The target was the organic solvent tolerance-like N-terminal domain-containing protein.

Target sequence: MDRLYIHSDNLVIDQTKNQACFTGEVILWFDDMMVKTTNLEIFYKTVDNKKTIDYISIPSRLIAKRSNGQELLTATSAKYFVERKELVLLGDVIVQNKDGIIKTDKLVYYTELNNIDYSKSKN

Starting nanobody, numbered sequentially along the chain: QVQLVESGGGLVQAGDSLRLSCAASGRTSSIFVMAWFRQAPGKEREFVAAINTVSGSTYYADSVRGRFTISKDNAKNTVNLRMNSLKSEDTAIYYCAASLVLVSGMSALLFFVDYWGQGTQVTVSS

The two are predicted to dock like this:
């Protein structure tokens, strides 16, 4: 997983649940994407004695943009499962880019499948 | 994987200066924050200083502000902590840390640390 930048009004850490909860004017920068929402949660797990992110949950309405401004995404909620590379978007999902607009109630997206160029380095 | 190796610790007198170095190796391009923490006997590990590896912005605990300087050498992939006007309260094991996650203002950085060094002892005698 690439680096994350998170801004919020409030942050609460729950050590026993291995989670961080961000509330109020939440902005997440991830790769070439900026996400705005009001609630964001990061859940960690331990793998081989190393703390690693399990999934990121956005239980509130979100707006996401790519840094180049060419793709806009909105949904009522989202979860990103890091190991499965699975992004689940729920509720009034709108994806808008140069090719058009997609509207659906649920969208499941696999970042590894979009990373076909990653498999080229095997040769 | 990232590996962090600290150096430069030792025994010094109050008022002295000391320079710690942290060498990072492995997949270092994903690191957003390099930081120093310290742990005195019987105390919790505490934040000392951090640097944003992208912007170069620096952050300091109030107890060290004005005395310590964190800097990054991009060519050597190292982070340094220059410690001036050392006090007996600065006695601790100093740990280099790296994080893939940056929270604005460096809030709760300890929780977000992904990689730790083994630590280097700094002892300040009065």
């Amino acid at each position: 997983m690439d680096r994350l930048y998170i801004h919020s009004d409030n942050l609460v850490i729950d050590q026993t649940k291995n989670q961080a909860c961000f509330t109020g004017e939440v902005i997440l920068w991830f790769d070439d994407m900026m996400v705005k929402t009001t609630n964001l949660e990061i859940f960690y797990k331990t793998v081989d004695n190393k703390k690693t992110i399990d999934y990121i949950s956005i239980p509130s309405r979100l707006i996401a943009k790519r840094s180049n401004g060419q793709e806009l995404l909105t949904a009522t909620s989202a979860k990103y499962f890091v190991e499965r590379k699975e992004l689940v978007l729920l509720g009034d999902v709108i994806v808008q880019n140069k090719d058009g607009i997609i509207k659906t109630d649920k969208l499941v997206y696999y970042t590894e499948l979009n990373n076909i160029d990653y498999s080229k380095s095997k040769n | 994987q990232v590996q962090l190796v600290e150096s430069g610790g030792g025994l010094v007198q109050a008022g002295d200066s000391l320079r710690l170095s942290c060498a990072a190796s492995g997949r270092t391009s994903s690191i957003f924050v390099m930081a120093w923490f310290r742990q005195a006997p019987g105390k919790e590990r505490e934040f000392v200083a951090a640097i944003n590896t992208v912007s170069g912005s620096t952050y300091y605990a109030d107890s060290v502000r004005g005395r310590f300087t964190i800097s990054k050498d991009n060519a050597k992939n190292t982070v340094n902590l220059r410690m001036n006007s050392l006090k007996s309260e600065d006695t601790a094991i100093y740990y280099c840390a790296a994080s893939l996650v940056l929270v604005s203002g460096m809030s709760a950085l300890l929780f977000f640390v992904d990689y730790w060094g083994q630590g280097t002892q700094v002892t300040v005698s009065s």

All structures and binding outcomes below came from computer prediction, not from measurement.

Round 1 made the edits S29R, T53K and L100K. Predicted effect on the binder's hold on the target: far looser. The binder's Ser29 had hydrogen-bonded through its backbone to target Arg3, Thr53 had grazed that arginine, and Leu100 in CDR3 had paired backbones with target Leu4. The variant had no reliable pose, perhaps because three new positive charges near Arg3 were repelled. The starting design remained the baseline.

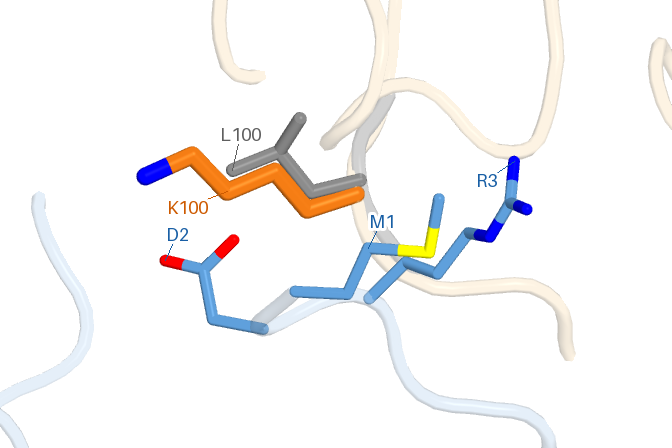
L100K beside target Met1, Asp2 and Arg3, with the old side chain gray, the new one orange and target residues blue. Only one of the repeated predictions is pictured each time, with dashes for its possible hydrogen bonds; the discussion ignores those that don't recur across predictions.

In round 2, according to the prediction, the N52D variant bound about as well as the baseline. Neither asparagine nor aspartate at this CDR2 position touched the target steadily, so the added charge presumably had no partner. The edit was not kept.

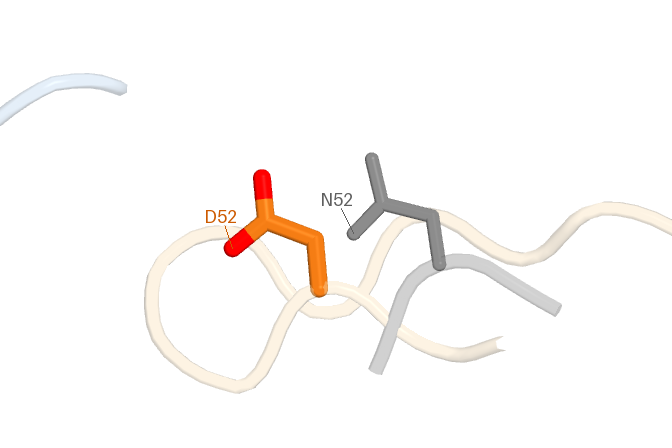
N52D, with no target residue close enough to be drawn.

In round 3, the complex with the binder bearing F32Y and F111H was predicted to be far looser than the baseline's. Phe32 in CDR1 had rested on target Arg3, Leu4 and Tyr5. Phe111 in CDR3 had nestled among target Ile13, Asn18, Gln19, Ala20, Tyr44 and Lys51, with a backbone hydrogen bond to Lys51. Both edits made a greasy ring more polar, which may explain why no dependable pose emerged. Both were dropped.

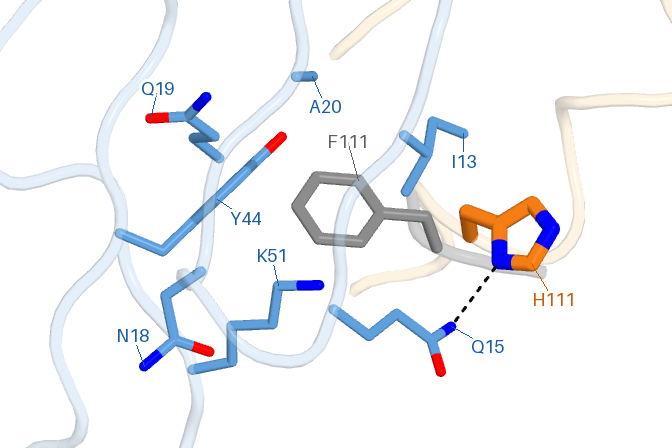
F111H among target Ile13, Ala20, Tyr44 and Lys51.

Round 4 combined S29L, S30T and F111L, and this variant was expected to bind far worse. Binder residues 29 and 30 had lain by target Arg3, and the model could no longer place the nanobody with confidence. Leucine is hydrophobic but may fill the Phe111 site less well than a flat ring, though the CDR1 edits could also have contributed. The baseline stood.

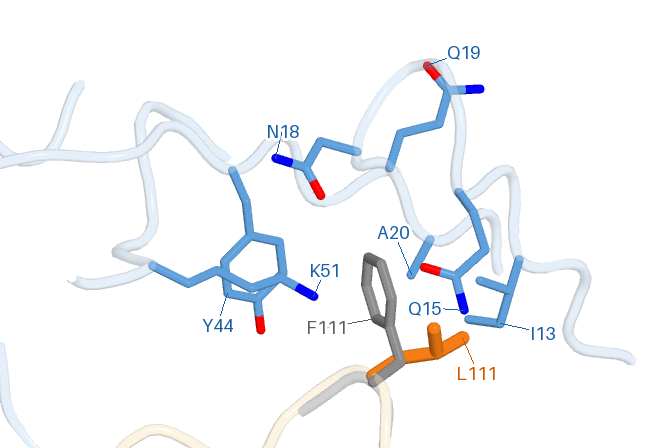
F111L laid onto the earlier pose, near target Ile13, Ala20 and Tyr44.

Round 5 made S104N and D114E, both in CDR3. Predicted effect on the binder's hold: tighter. Like the serine, Asn104 paired backbones with target Ile6 and hydrogen-bonded to His7. It gave up packing on Tyr5 but added a hydrogen bond to the backbone of Ser8. Asp114 had only brushed target Lys50 and Lys51, whereas Glu114 lay against Thr52 and hydrogen-bonded to it and to the backbone of Ile53. Longer polar side chains apparently reached new partners, though the credit could not be divided. This became the baseline.

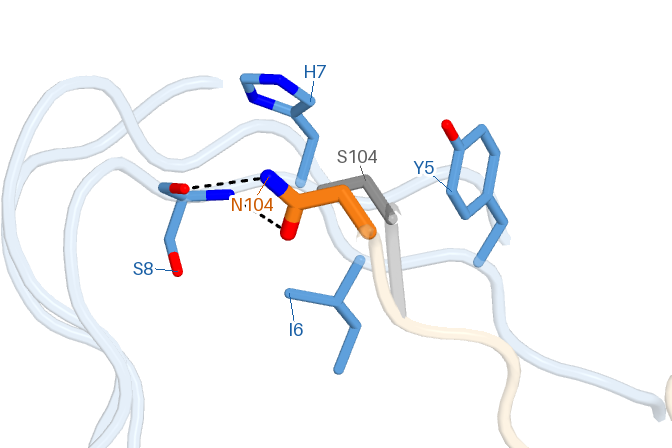
S104N beside target Tyr5, Ile6, His7 and Ser8.

In round 6, the prediction had the F32Y, N104T and F112N variant binding far worse than the new baseline. Binder Phe112 had covered target Leu11, Ile13, Ala20, Phe22 and Tyr44, a hydrophobic patch that a small amide would suit poorly. Threonine may also have lacked Asn104's reach to Ser8, and Tyr32's role could not be separated. No trustworthy pose formed, and the edits were discarded.

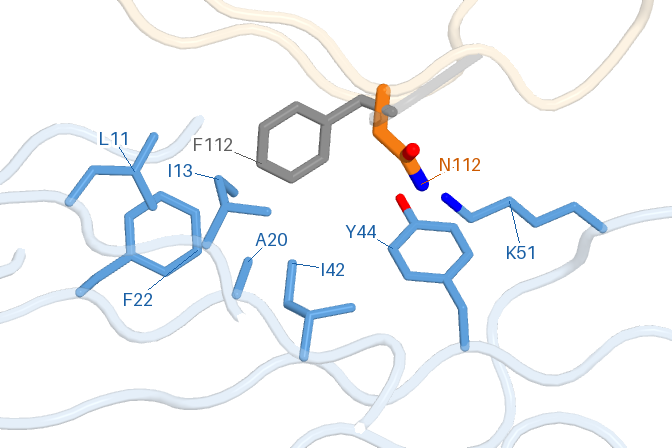
F112N laid onto the earlier pose, facing target Leu11, Ile13, Ala20 and Phe22.

With R27W, S29Q and F111M in round 7, the modelled complex was likely far looser. Binder Arg27 had formed a salt bridge with target Asp2, which tryptophan cannot do. Ser29 by target Arg3 grew longer, and a flexible chain replaced the ring at 111. Any of these might have left the pose as uncertain as it was, and none was kept.

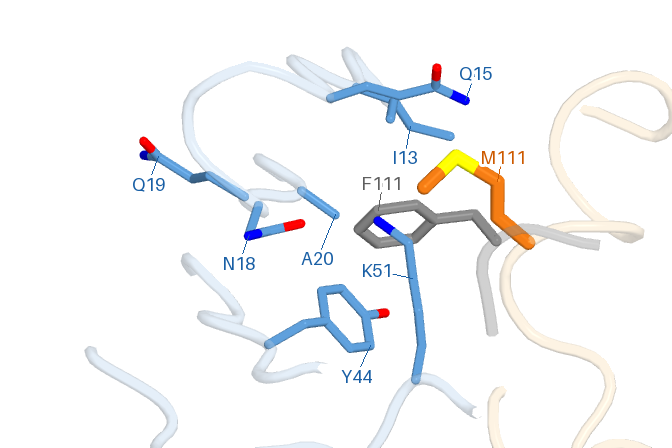
F111M among target Ile13, Ala20, Tyr44 and Lys51.

Round 8 paired V103P with F111Q, and the variant was computed to bind far worse. Binder Val103 had leaned on target Phe22, between two residues that paired backbones with the target's first strand. Proline could distort that stretch, while glutamine would bring a polar group against target Ile13 and Ala20. The binder found no convincing position, and the baseline held.

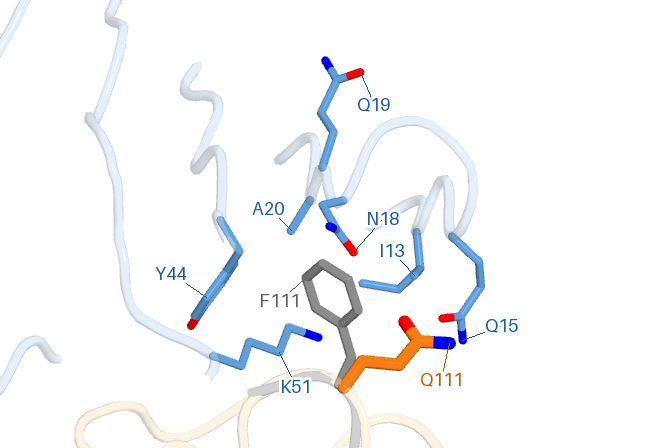
F111Q laid onto the earlier pose, near target Ile13, Ala20 and Tyr44.

Round 9 made Y115S. Predicted effect on the binder's hold: neither tighter nor looser. Tyr115 had lain against target Lys50, while serine made no lasting contact. Elsewhere, binder Leu100 gained packing on target Leu4, and binder Ala108 left target Ile13. The Lys50 contact seemed dispensable, but the edit was not carried forward.

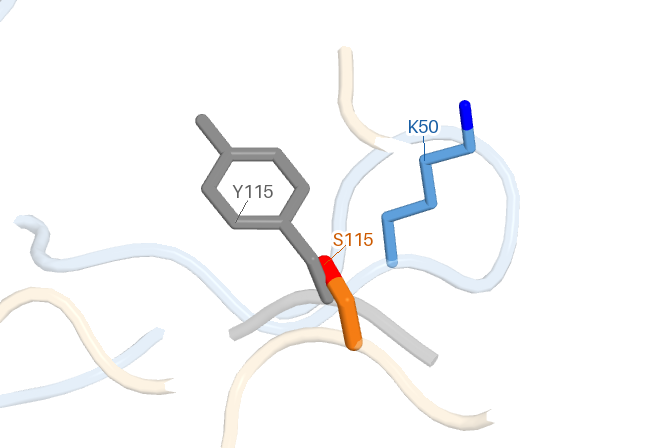
Y115S beside target Lys50.

According to the prediction in round 10, the F111V and F112L variant bound far worse than the baseline. The two rings had together covered the target surface around Ile13, Ala20 and Tyr44, and without them no pose was reliable. Both replacements were hydrophobic, suggesting that size and shape mattered too. Neither was kept.

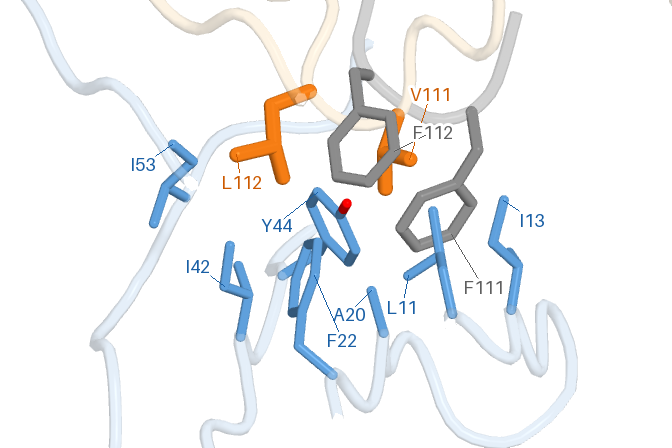
F111V and F112L facing target Leu11, Ile13, Ala20, Phe22 and Tyr44.

In round 11, the complex with the binder bearing L100G, V101F and Y115F was expected to be far looser, and its pose was uncertain. Leu100 had paired backbones with target Leu4, and Val101 had packed against it. Glycine may have slackened this strand, or phenylalanine crowded it. Y115F was a less likely cause, since serine had been tolerated there. All three were dropped.

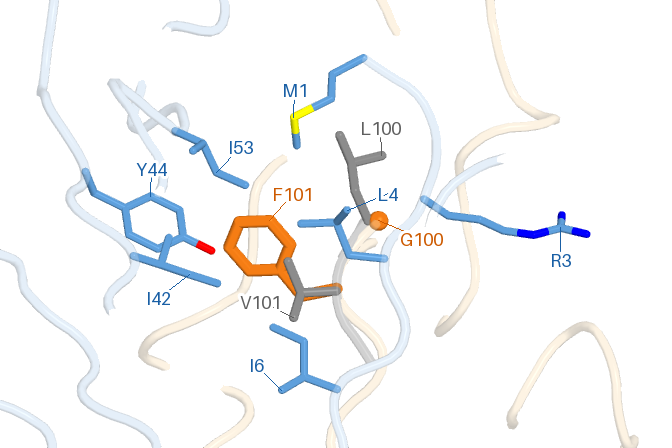
L100G and V101F laid onto the earlier pose, near target Arg3, Leu4 and Ile42.

Round 12 brought R27N and F111W, and this variant was predicted to bind worse. Asn27 lost the salt bridge to target Asp2 and merely grazed Met1. Trp111 kept the phenylalanine's contacts and added target Gln15, but binder Ala108 and Phe112 came off Ile13. The larger ring seemed to fit, possibly at its neighbor's expense, although the missing salt bridge could also explain the decline. The baseline stayed.

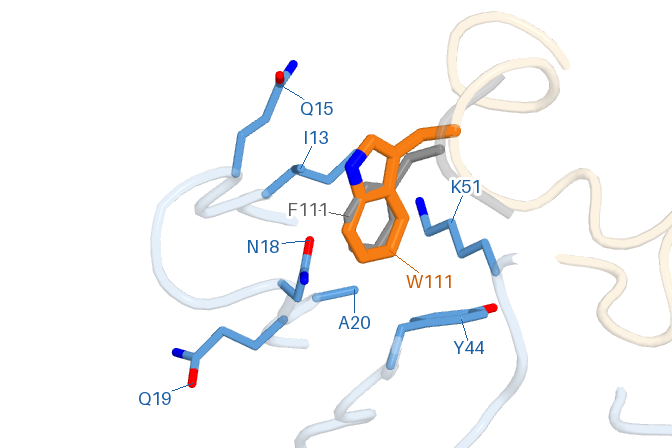
F111W among target Ile13, Gln15, Tyr44 and Lys51.

Round 13 made F111Y and E114D. Predicted effect on the binder's hold: far looser. Tyr111 touched target Ile13, Gln15 and Tyr44 but no longer packed against Asn18, Gln19, Ala20 or Lys51, as though its hydroxyl had displaced the ring. Asp114 lost the hydrogen bonds to target Thr52 and Ile53, and binder Ala108 and Phe112 again left Ile13. Neither edit was retained.

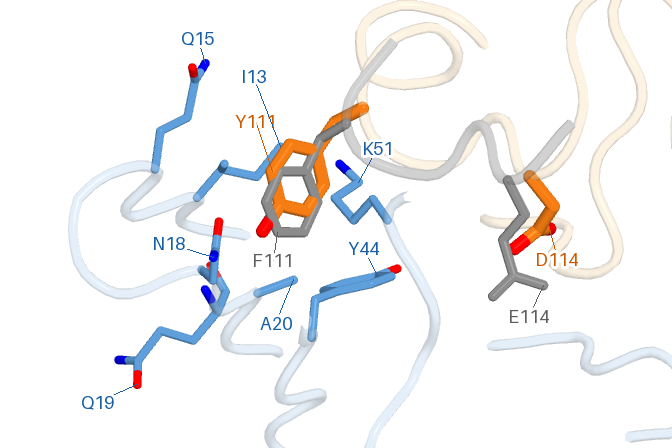
F111Y and E114D, with target Ile13, Gln15, Tyr44 and Lys51.

In round 14, the prediction had the F32A variant binding better than the baseline. Alanine still touched target Arg3 and Tyr5 but not Leu4. Binder Val101 gained contact with target Ile42, while Ala108 lost Ile13. Removing the ring may have let CDR3 settle more closely, though the contacts alone did not establish why. This variant became the baseline.

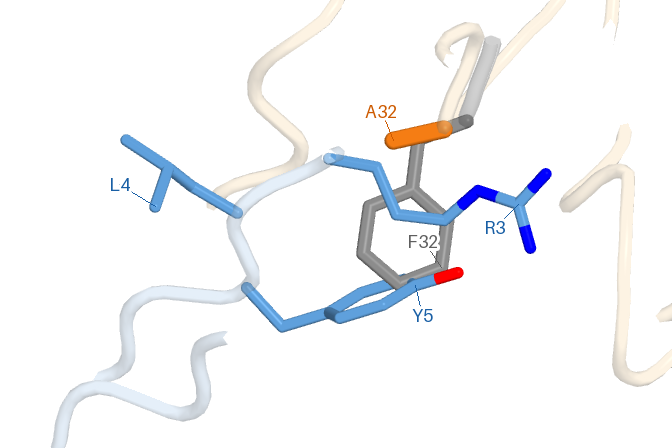
F32A beside target Arg3, Leu4 and Tyr5.

With L102A, V103L and G105F in round 15, the modelled complex was likely tighter than the baseline's. Ala102 kept the backbone bonds to target Leu4 and Ile6 and the contact with Tyr5, and Leu103 stayed on Phe22. Where glycine had made no stable contact, Phe105 lay across target Ser8, Asn10 and Leu11. Binder Val54 also reached Tyr5, while Asn104 lost its hydrogen bonds to Ile6 and His7. The newly covered surface plausibly helped, but no edit was tested alone. All three joined the baseline.

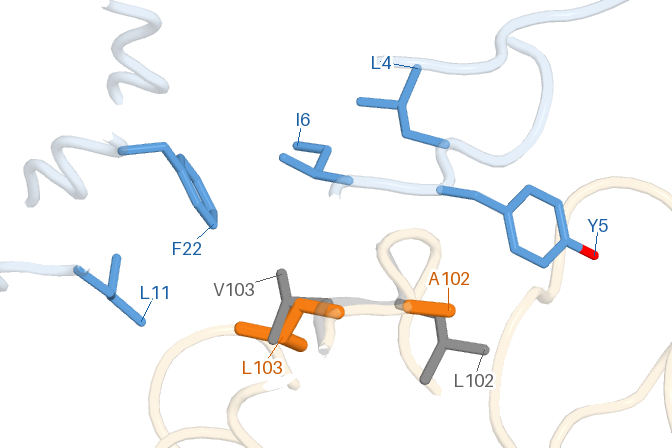
L102A and V103L along target Leu4, Tyr5, Ile6 and Phe22.

Round 16 combined S30T, F111Y and E114W, and the variant was expected to bind far worse. Thr30, like serine, only skimmed the target's N-terminus. Tyr111 packed on just target Ile13 and Gln15, and binder Phe112 lost Leu11. Trp114 exchanged glutamate's contact with target Tyr44 for Ile53 and a hydrogen bond to the Lys51 backbone, and binder Asn104 regained its bond to His7. Those gains apparently could not offset a poorly seated ring at 111. The edits were dropped.

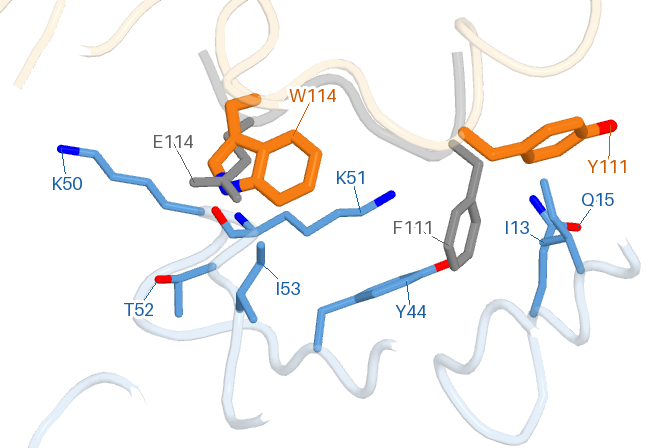
F111Y and E114W, with target Ile13, Gln15, Lys51, Thr52 and Ile53.

The best design was the round 15 variant, carrying F32A, L102A, V103L, S104N, G105F and D114E. It had a confidently modelled interface and was predicted to bind far better than the starting nanobody.

Final sequence: QVQLVESGGGLVQAGDSLRLSCAASGRTSSIAVMAWFRQAPGKEREFVAAINTVSGSTYYADSVRGRFTISKDNAKNTVNLRMNSLKSEDTAIYYCAASLVALNFMSALLFFVEYWGQGTQVTVSS

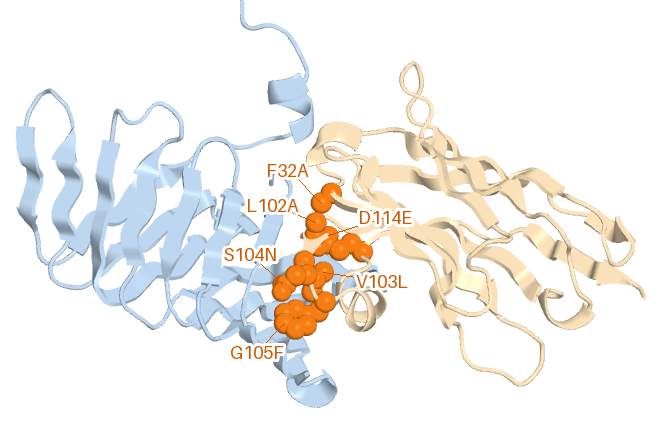
The final complex, with the target pale blue, the binder pale orange and side chains that differ from the start as orange spheres.

For this target, the predictions favored a CDR3 that paired its backbone with target Leu4 and Ile6 through binder positions 100 and 102, with aliphatic side chains at 101 and 103 against target Leu4, Ile42 and Phe22. They favored phenylalanine at binder 111 and 112, over the patch around target Leu11, Ile13, Ala20, Phe22 and Tyr44. Every variant that replaced either ring fared worse, although each carried other edits too.

Around that core, the favored binder had asparagine at 104 bonding to target Ser8, an aromatic ring at 105 over Leu11, and glutamate at 114 against Thr52. Alanine at 32, near target Arg3 and Tyr5, was the only improvement isolated to one edit, while positions 52 and 115 seemed to matter little. With the caution that these came from combined edits, the predictions argued against added positive charge near target Arg3, glycine or proline in the pairing strand, and smaller or more polar side chains at binder 111 and 112.